The target is the antitoxin PezA from Eubacteriales, or possibly one domain of it. The site spans its N-terminus and several helices and loops, mixing hydrophobic side chains with charged ones.

Target sequence: MILGERIKLLRKTLNLSQSEFGKKLGITESAVCSYENNRRIPSEQVIMAICREFNVNRPWLMDDEKNDMFLPEPIGILDELIVQYNLNDTEMEILKNYLALSITEREEFIKTLKKIF

The starting binder is an antibody Fv: VH: QVQLVQSGAEVKKPGASVKVSCRASGYDFTKYFISWVRQAPGQGLEWMGWISPKSGKTDYSQKLQGRVTMTTDTSTNTVYMELRTLQSDDTAVYYCARINLYYYYYGYSNGFGVWGQGTTVTVSS VL: DVVMTQSPLSLPVTLGQPASISCRSSQSLEDDFGNNYLNWFQQGPGQSPRRLIYKASNRDSGVPDRFSGSGSGTDFTLKISRVEAEDVGVYYCMQFFEMPFTFGGGTKVEIK

Backbone model:
């Protein structure tokens, strides 16, 4: 399933018309139709809007149907960092895993890292 | 060292088919679409279609619909373009080009930044 | 289909002088967020196309700063501030706004 088909699946899961979906995203119904039919490739701004508005798991939308469609948590600062700094998959995984550590675990990791550098 | 390396020149007769390969290296093959573009002698560029290596999904230009098939082999990171029922006006240089996806590579949100070297296909009676 | 019209078809230039190439589309290439989906390519003799400019005005990596793109909507311009011998070739605009993706007819730049 490619990006346009995933956008359509998302919209139908939300039980929204193309017009309603577009209104929530600040784009036209015609643009939604074009994205869903793979006539146009959505911009990064469109992808971000979809993920923010509907709490969509960006990996599911862009890359892997095996991920859940929706995030368990609201879209937040991590997704913005990925976009702003062009993080690759490896960099995103490192940041995600680091931030998932407890305060104590992060302190121990930094102490260990300082011994190397 | 992102590279697209294409198969060699081909000479065909009208009515035959040709299958051109495009081997990708230096990046995650499944994260980028491959598009094909051709150029007849002394003429401009014509978009032929694209394929998603991850899903195998394709979209072809209306002019070539029914005569073109694009496939992938993810074990060799290779895209194939097959053009059937060749005619003399199919004589061209055929290029593969990479289309960037937005997800991981925001700074390169537009495609056709990486091109293969081209494959000359000559159709003569 | 989006029709891309380039002018001029042939552009003889003097070394060190500026050159300007125009590209017009039959419909707007601008999305709801102000992005313009227009690329510029250079093709030397016997070579693959090389991307110079993406999204109307962004210079690709390794492209000299004498190349600049401008424009929005339906009207776009590629400028070379000081033409060098290596700039010889055919220049194409291409819309990446909607399928089928389409190219302009090309502008042949020659040193006179």
């Amino acid at each position: 399933m490619i990006l346009g088909e995933r956008i359509k699946l998302l919209r139908k899961t939300l039980n929204l018309s193309q017009s309603e979906f577009g209104k929530k995203l600040g784009i036209t119904e015609s643009a939604v139709c074009s994205y869903e039919n793979n006539r146009r490739i959505p911009s990064e701004q469109v992808i971000m809007a979809i993920c923010r508005e509907f709490n969509v798991n960006r990996p599911w939308l862009m890359d892997d149907e095996k991920n859940d469609m929706f995030l368990p948590e609201p879209i937040g600062i991590l997704d913005e960092l990925i976009v702003q700094y062009n993080l690759n998959d490896t960099e995103m995984e490192i940041l995600k895993n680091y931030l998932a550590l407890s305060i104590t675990e992060r302190e121990e990791f930094i102490k260990t890292l300082k011994k190397i550098f | 060292q992102v590279q697209l390396v294409q198969s060699g020149a081909e000479v065909k007769k009208p009515g035959a088919s040709v299958k051109v390969s495009c081997r990708a290296s230096g990046y995650d093959f499944t994260k980028y679409f491959i598009s094909w573009v051709r150029q007849a002698p002394g003429q401009g560029l014509e978009w032929m279609g694209w394929i998603s290596p991850k899903s195998g999904k394709t979209d072809y230009s209306q002019k070539l619909q029914g005569r073109v098939t694009m496939t992938t082999d993810t074990s060799t990171n290779t895209v194939y373009m097959e053009l059937r029922t060749l005619q003399s006006d199919d004589t061209a240089v055929y290029y593969c080009a990479r289309i960037n996806l937005y997800y991981y590579y925001y700074g390169y949100s537009n495609g056709f930044g990486v091109w293969g070297q081209g494959t000359t296909v000559t159709v003569s009676s | 289909d989006v029709v891309m019209t380039q002018s001029p078809l042939s552009l003889p230039v003097t070394l060190g002088q500026p050159a300007s190439i125009s590209c017009r589309s039959s419909q707007s290439l601008e999305d709801d967020f102000g992005n313009n989906y227009l690329n510029w390519f250079q093709q030397g003799p016997g070579q693959s196309p090389r991307r110079l400019i993406y999204k109307a005005s962004n210079r690709d990596s390794g492209v000299p700063d004498r190349f600049s793109g401008s424009g929005s909507g339906t009207d776009f311009t590629l400028k070379i501030s000081r033409v060098e011998a290596e700039d010889v070739g055919v220049y194409y605009c291409m819309q990446f706004f909607e399928m089928p993706f389409t190219f302009g007819g090309g502008t042949k730049v020659e040193i006179k």

Numbering runs sequentially along each chain. At the outset, VH forms salt bridges with target Glu5 and Asp63, while VL rests against target Ile27, Arg40, Ile41, Gln45 and Val46. All structures and outcomes here are computer predictions, with nothing measured. Each round edits the reference, meaning the best design so far, and edits carry forward only when they improve on it.

## Round 1

VH Lys57 touches target Ile2 and pairs with Glu5, the VH Tyr103 backbone hydrogen-bonds to target Arg58, and VL Phe97 lies against target Arg40. Do VH K57V, VH Y103R and VL F97P make the association less stable?

Yes, it is predicted to become far less stable. The variant cannot be placed reliably, so the cause is uncertain, though valine cannot keep the salt bridge and proline may distort its loop.

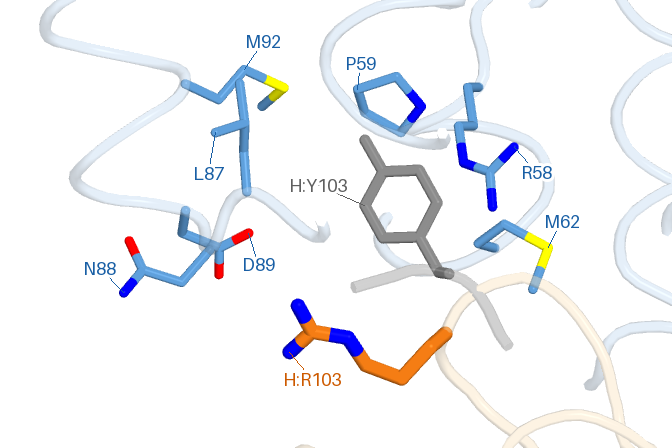
VH Y103R is overlaid on the earlier pose near target Arg58 and Met62, with the old side chain gray, the new one orange and target residues blue. In every panel, a dashed line is a polar contact in that particular model; the text follows the consensus of the predictions, so the two can differ.

## Round 2

VH Tyr102 grazes target Ile41, Pro42 and Met62, VH Tyr106 meets target Glu44, and VL Phe33 nestles against target Ile27, Gln45 and Val46. Is binding worse or better with VH Y102N, VH Y106W and VL F33W?

Worse, by prediction. No dependable structure shows why, although tryptophan may be too bulky for the patch that phenylalanine covers.

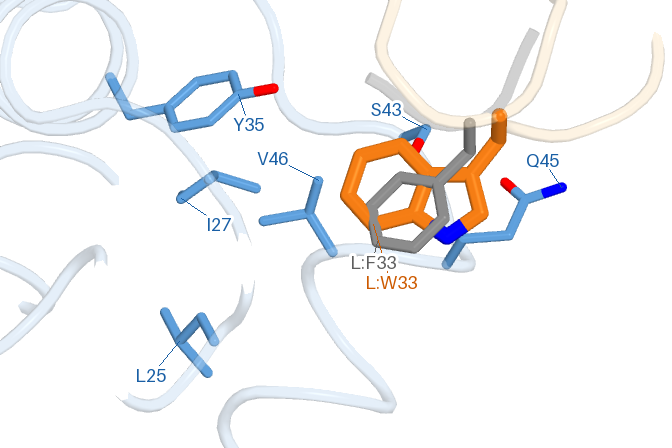
VL F33W is shown with target Ile27, Gln45 and Val46.

## Round 3

VH Lys31 forms a salt bridge with target Asp63, and VL Phe96 leans on target Ile41. If we introduce VH K31R and VL F96L, should we expect the binder to improve?

No, expect no meaningful change. Arginine preserves the salt bridge. Leucine lets go of Ile41, but VL Met99 now presses against target Arg39, perhaps compensating.

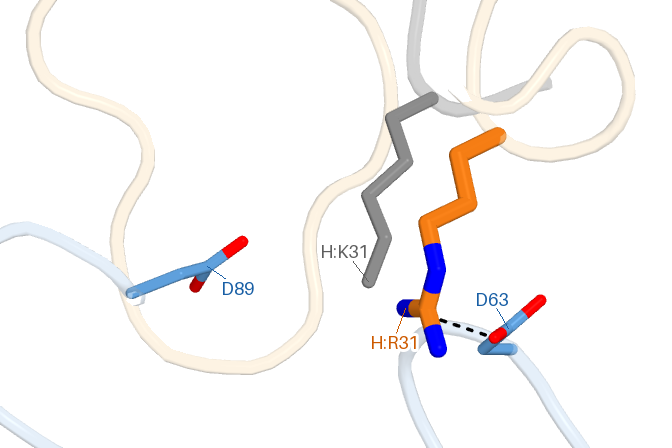
VH K31R appears beside target Asp63 and Asp89.

## Round 4

VH Trp50 has no lasting contact, and VH Tyr102 only skims target Ile41, Pro42 and Met62. Would VH W50M and Y102K be a gain or a loss for binding?

Neither, as modelled. The binder shifts, bringing VH Met50 against Ile41, while VH Lys102 just reaches target Arg58 and Met62. Other contacts appear, including a hydrogen bond from VH Ser55 to target Asp63, so added contacts alone need not mean a better design.

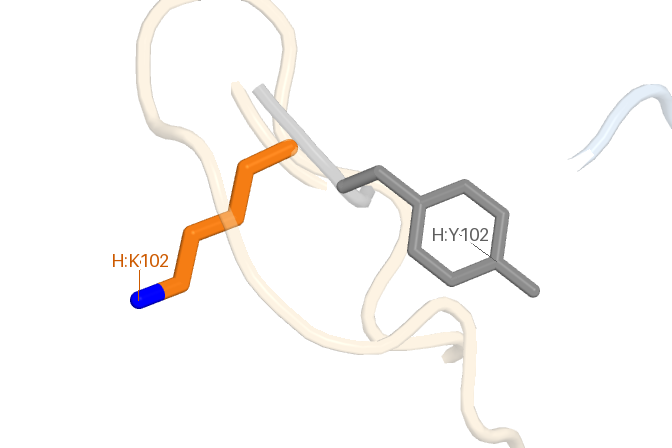
VH Y102K is shown with no target residue near enough to draw.

## Round 5

VH Ser55, in CDR-H2, brushes target Met1 and Ile2, while VH Tyr103, in CDR-H3, bonds through its backbone to target Arg58. Suppose VH S55Y and Y103D are present. Does this become a poorer binder?

No, it is predicted to be a far better one, and it becomes the reference. VH Tyr55 covers Met1 and Ile2 and hydrogen-bonds to target Arg6 and the Asp63 backbone. VH Asp103 lies against target Ser43 and makes backbone-to-backbone hydrogen bonds with Pro42 and Glu44, while VH Phe33 gains contact with Ile2. Tyrosine plausibly suits a hydrophobic patch with a polar rim, but the edits' contributions cannot be separated.

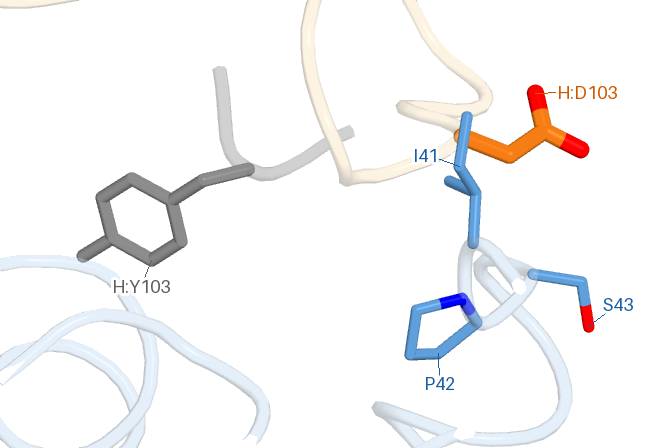
VH Y103D is shown with target Ile41, Pro42 and Ser43.

## Round 6

VH Tyr55 now holds the target's N-terminal patch, VH Tyr105 touches target Glu44, and VL Phe97 meets target Arg40. What is the net effect of VH Y55F, VH Y105F and VL F97M?

A net loss in predicted binding. VH Phe55 still covers target Met1 and Ile2 but lacks the hydrogen bonds, suggesting that the hydroxyl matters. VH Phe105 also loses contact and VL Met97 only grazes target Arg39 and Arg40, so the cost may be shared.

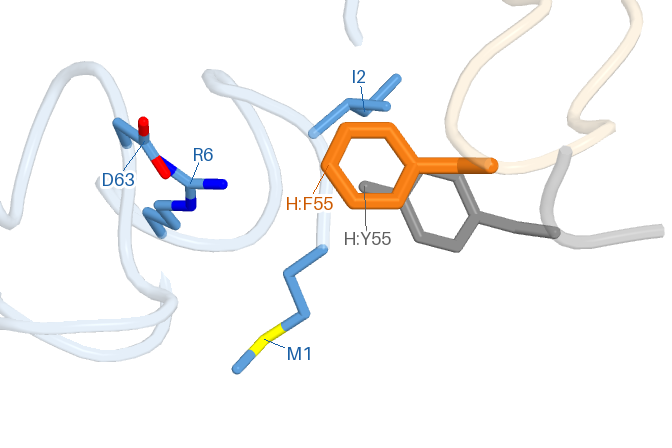
VH Y55F appears with target Met1, Ile2, Arg6 and Asp63.

## Round 7

In the reference, VH Tyr102 sits against target Leu3 and Met62, and VL Phe97 against target Arg40. Do VH Y102F and VL F97E make the association less stable?

Yes, its computed stability falls sharply. Glutamate might seem a natural partner for Arg40, yet a ring may fit better along the arginine. With no trustworthy pose, the missing tyrosine hydroxyl is also a suspect.

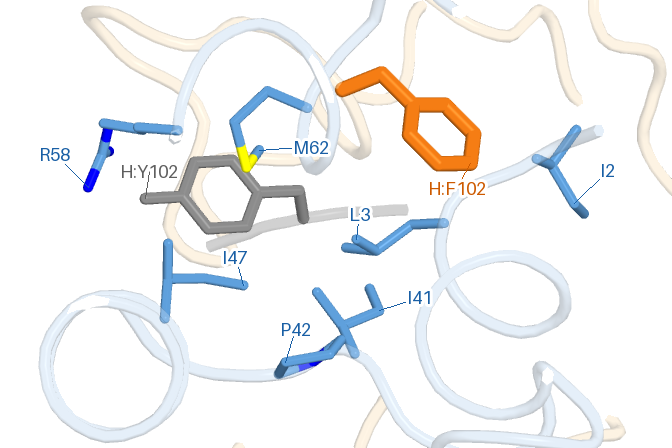
VH Y102F is overlaid on the earlier pose near target Leu3, Ile41 and Met62.

## Round 8

VH Lys31 now only brushes target Asp63, VL Phe33 covers target Ile27, Gln45 and Val46, and VL Phe101 skims target Ile41. Is binding worse or better with VH K31F, VL F33Y and VL F101V?

Far worse, the prediction says, and the binder's placement is unclear. A hydroxyl may be unwelcome on the largely hydrophobic Ile27 patch, but either of the other edits could be responsible.

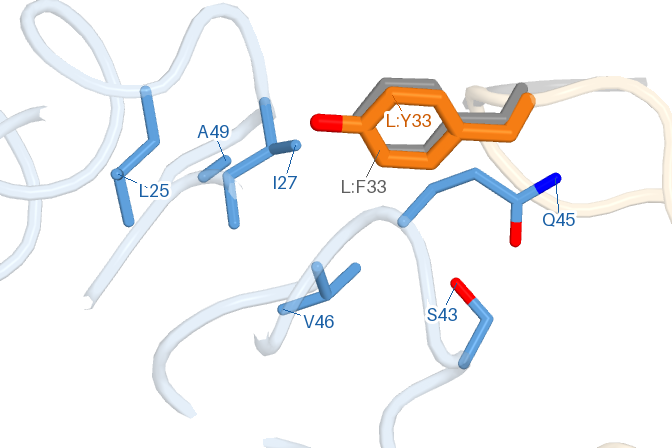
VL F33Y is shown among target Leu25, Ile27, Gln45 and Val46.

## Round 9

VL Asn35 hydrogen-bonds to target Gln45, VL Tyr37 lightly touches target Ile41 and Ser43, and VL Glu98 rests on target Arg40. If we introduce VL N35D, Y37K and E98Q, should we expect improvement?

No, expect a steep decline. The geometry is too uncertain to read contacts from. Each edit alters charge, and putting lysine beside Ile41 or removing an acid beside Arg40 could be costly.

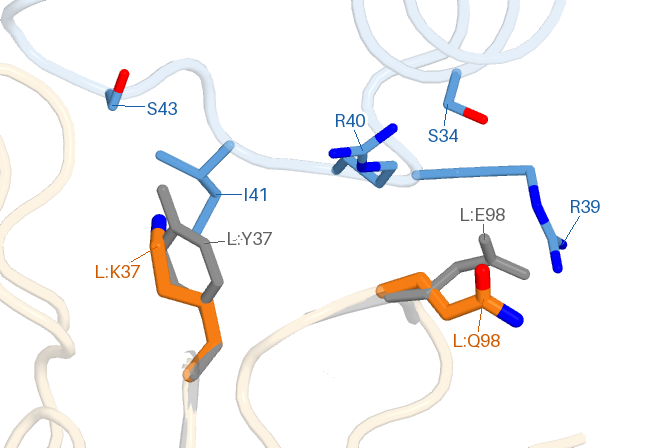
VL E98Q and Y37K appear with target Arg39, Arg40, Ile41 and Ser43.

## Round 10

VH Phe33 touches target Ile2, VH Tyr55 engages target Met1, Ile2, Arg6 and Asp63, and VL Tyr37 grazes target Ile41 and Ser43. Would VH F33S, VH Y55R and VL Y37L be a gain or a loss?

A predicted loss. VH Ser33 and VL Leu37 make no lasting contact, although VL Met99 reaches Ile41. VH Arg55 touches Met1 and bonds to its backbone, but brings positive charge close to Arg6. Repulsion and the lost rings probably both contribute.

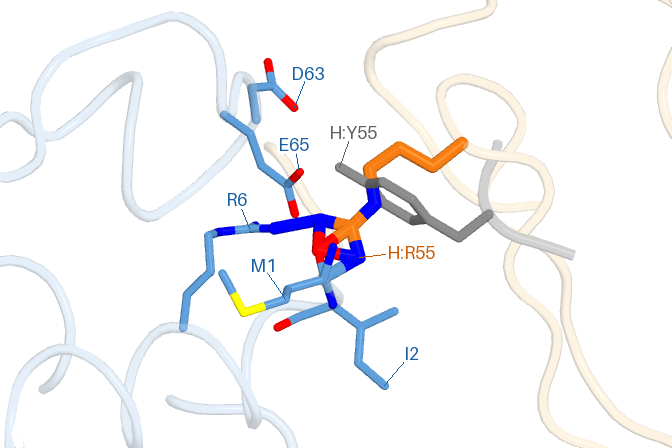
VH Y55R is shown near target Met1, Ile2, Arg6 and Asp63.

## Round 11

VH Tyr105 lies against target Glu44, and VL Tyr37, in CDR-L1, only just reaches target Ile41 and Ser43. Suppose VH Y105L and VL Y37W are present. Is the result a poorer binder?

No, it is modelled as a better one and becomes the reference. VH Leu105 keeps the Glu44 contact, while VL Trp37 settles onto Ile41 and Ser43. The larger ring likely fills space that tyrosine leaves open, though it is not tested alone.

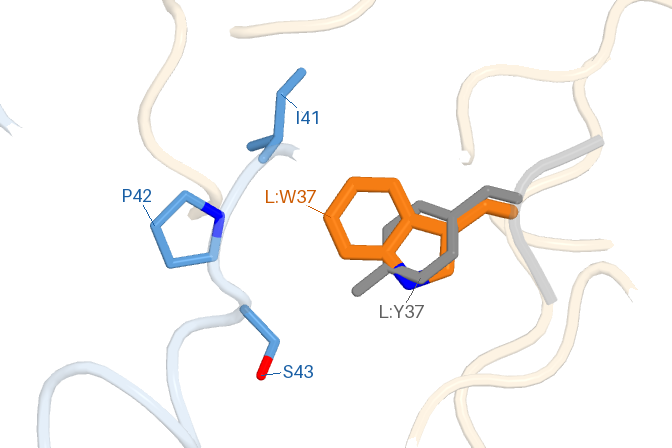
VL Y37W appears beside target Ile41, Pro42 and Ser43.

## Round 12

VL Phe33 covers target Ile27, Gln45 and Val46, and nearby VL Asn35 hydrogen-bonds to Gln45. What is the net effect of altering the reference with VL F33H and N35D?

A large net loss in computed binding. Histidine keeps Gln45 but loses both hydrophobic partners, and aspartate brushes Gln45 without the hydrogen bond. This patch appears to prefer a nonpolar ring beside a neutral amide.

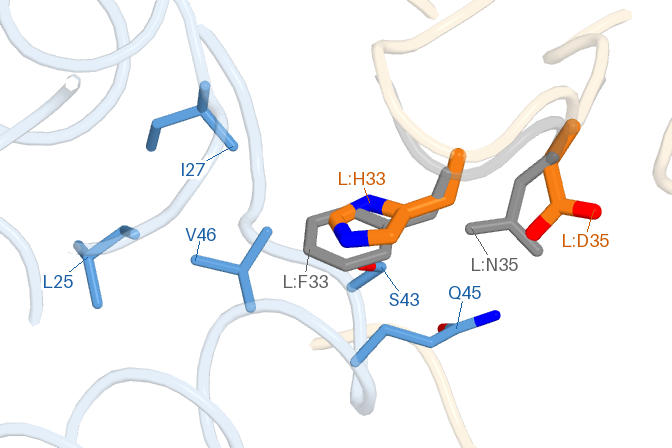
VL F33H and N35D are shown with target Ile27, Gln45 and Val46.

## Round 13

VH Tyr55 now lies against target Met1, Ile2 and Asp63, hydrogen-bonding to Arg6, Asp63 and the Met1 backbone. VH Tyr102 touches target Leu3 and Met62. Do VH Y55V and Y102M make the association less stable?

Yes, it is expected to be less stable. Valine, probably too short, scarcely reaches Met1 and Ile2, and methionine retains only Met62. VH Asp103 loses its bond to target Pro42, VL Glu98 leaves target Arg40, and VH Lys54 nears the like charge of Arg6.

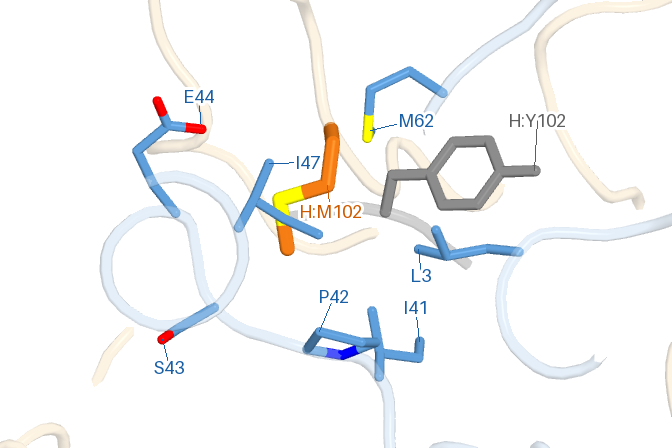
VH Y102M appears among target Leu3, Ile41, Pro42 and Met62.

## Round 14

VH Tyr55 links the target's N-terminus to Asp63, while VH Leu101 and VL Phe96 both press on target Ile41. Is binding worse or better with VH Y55L, VH L101V and VL F96P?

Much worse, as predicted. The binder shifts: VH Leu55 meets target Asp64, VH Val101 grazes target Met62, and VL Pro96 has no stable partner. Contacts from VH to target Ile2, Leu3 and Pro42 are lost too, suggesting that the edits together unseat the wider interface.

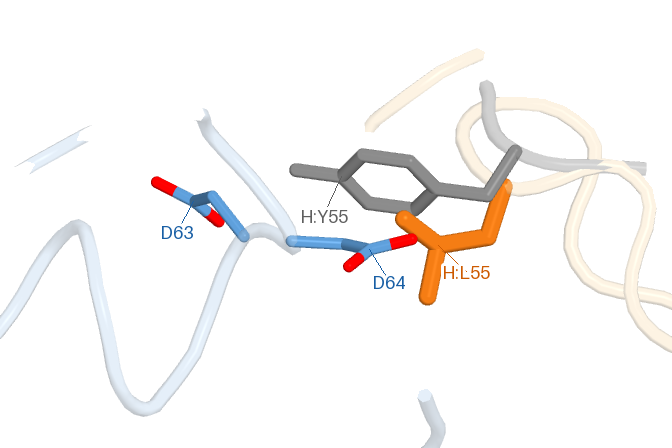
VH Y55L is shown with target Asp63 and Asp64.

## Round 15

VH Leu105 touches target Glu44, VH Gly107 has no lasting contact, and VL Phe96 rests on target Ile41. If we introduce VH L105S, VH G107D and VL F96M, should we expect improvement?

Yes, improvement is expected, and this becomes the reference. Neither new VH residue holds the target, and VL Met96 only brushes Ile41. VH Tyr108 takes up Glu44, while VH Asp103 loses its contacts with target Pro42 and Ser43. These contacts do not explain the gain, which might reflect a change in CDR-H3 shape.

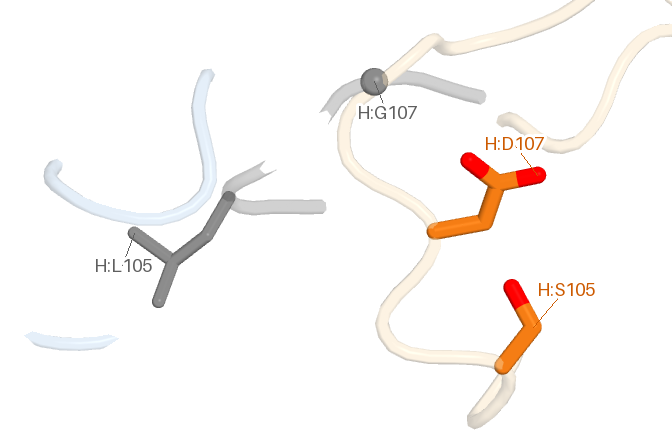
VH L105S and G107D appear with no target residue near enough to draw.

## Round 16

VH Asn100 and VL Glu30 lack stable target contacts, and VL Met96 skims target Ile41. Would VH N100Q, VL E30Q and VL M96L be a gain or a loss?

Neither, by prediction, so the reference stands. VH Gln100 and VL Leu96 only graze Ile41, which may be why they matter little. VH Trp50 reaches target Ile2 and VH Asp103 regains target Pro42 and Ser43, without evident benefit.

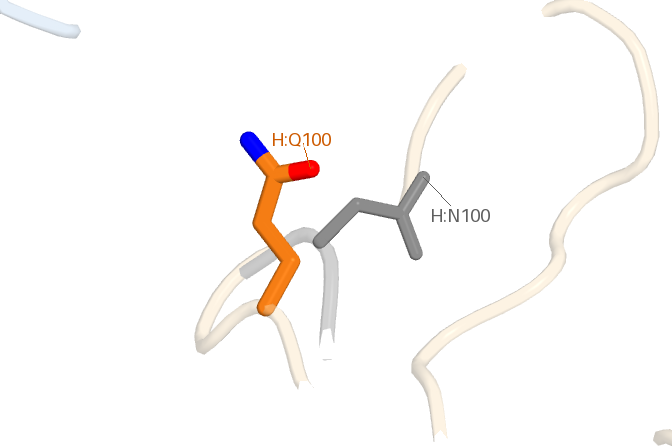
VH N100Q is shown with no target residue within drawing distance.

## What the predictions favor

The best design comes from round 15 and is predicted to bind far better than the start. It carries VH S55Y, Y103D, Y105S and G107D, with VL Y37W and F96M.

Its sequence: VH: QVQLVQSGAEVKKPGASVKVSCRASGYDFTKYFISWVRQAPGQGLEWMGWISPKYGKTDYSQKLQGRVTMTTDTSTNTVYMELRTLQSDDTAVYYCARINLYDYSYDYSNGFGVWGQGTTVTVSS VL: DVVMTQSPLSLPVTLGQPASISCRSSQSLEDDFGNNWLNWFQQGPGQSPRRLIYKASNRDSGVPDRFSGSGSGTDFTLKISRVEAEDVGVYYCMQMFEMPFTFGGGTKVEIK

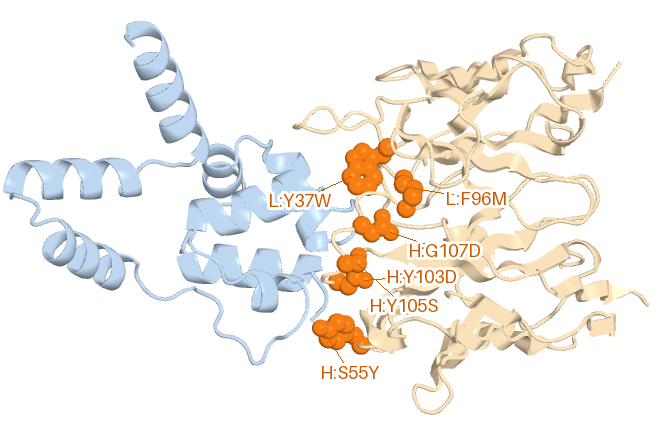
The whole final complex shows the target in pale blue and the binder in pale orange, with side chains that differ from the start as orange spheres.

Because edits come in groups, preferences at single positions are inferences. In VH, the predictions favor Tyr55, with its ring on target Met1 and Ile2 and a hydrogen bond to Arg6. Flanking it, VH Lys54 and Lys57 supply positive charges for target Asp63 and Glu5. VH Leu101 and Tyr102 offer hydrophobic surface to target Ile41 and Leu3. VH Asp103 belongs to the largest gain, although its contacts vary, and VH position 105 can be small and polar.

In VL, they favor Phe33 on target Ile27 and Val46, neutral Asn35 bonding to target Gln45, the broad Trp37 ring over target Ile41 and Ser43, and Phe97 along target Arg40. The VL Met99 backbone pairs with that of target Arg39, and VL position 96 tolerates leucine or methionine.

The predictions argue against replacing VH Tyr55, adding positive charge beside target Arg6, making VL Phe33 larger or more polar, putting an acid at VL position 35 or 97, and placing proline at VL position 96 or 97.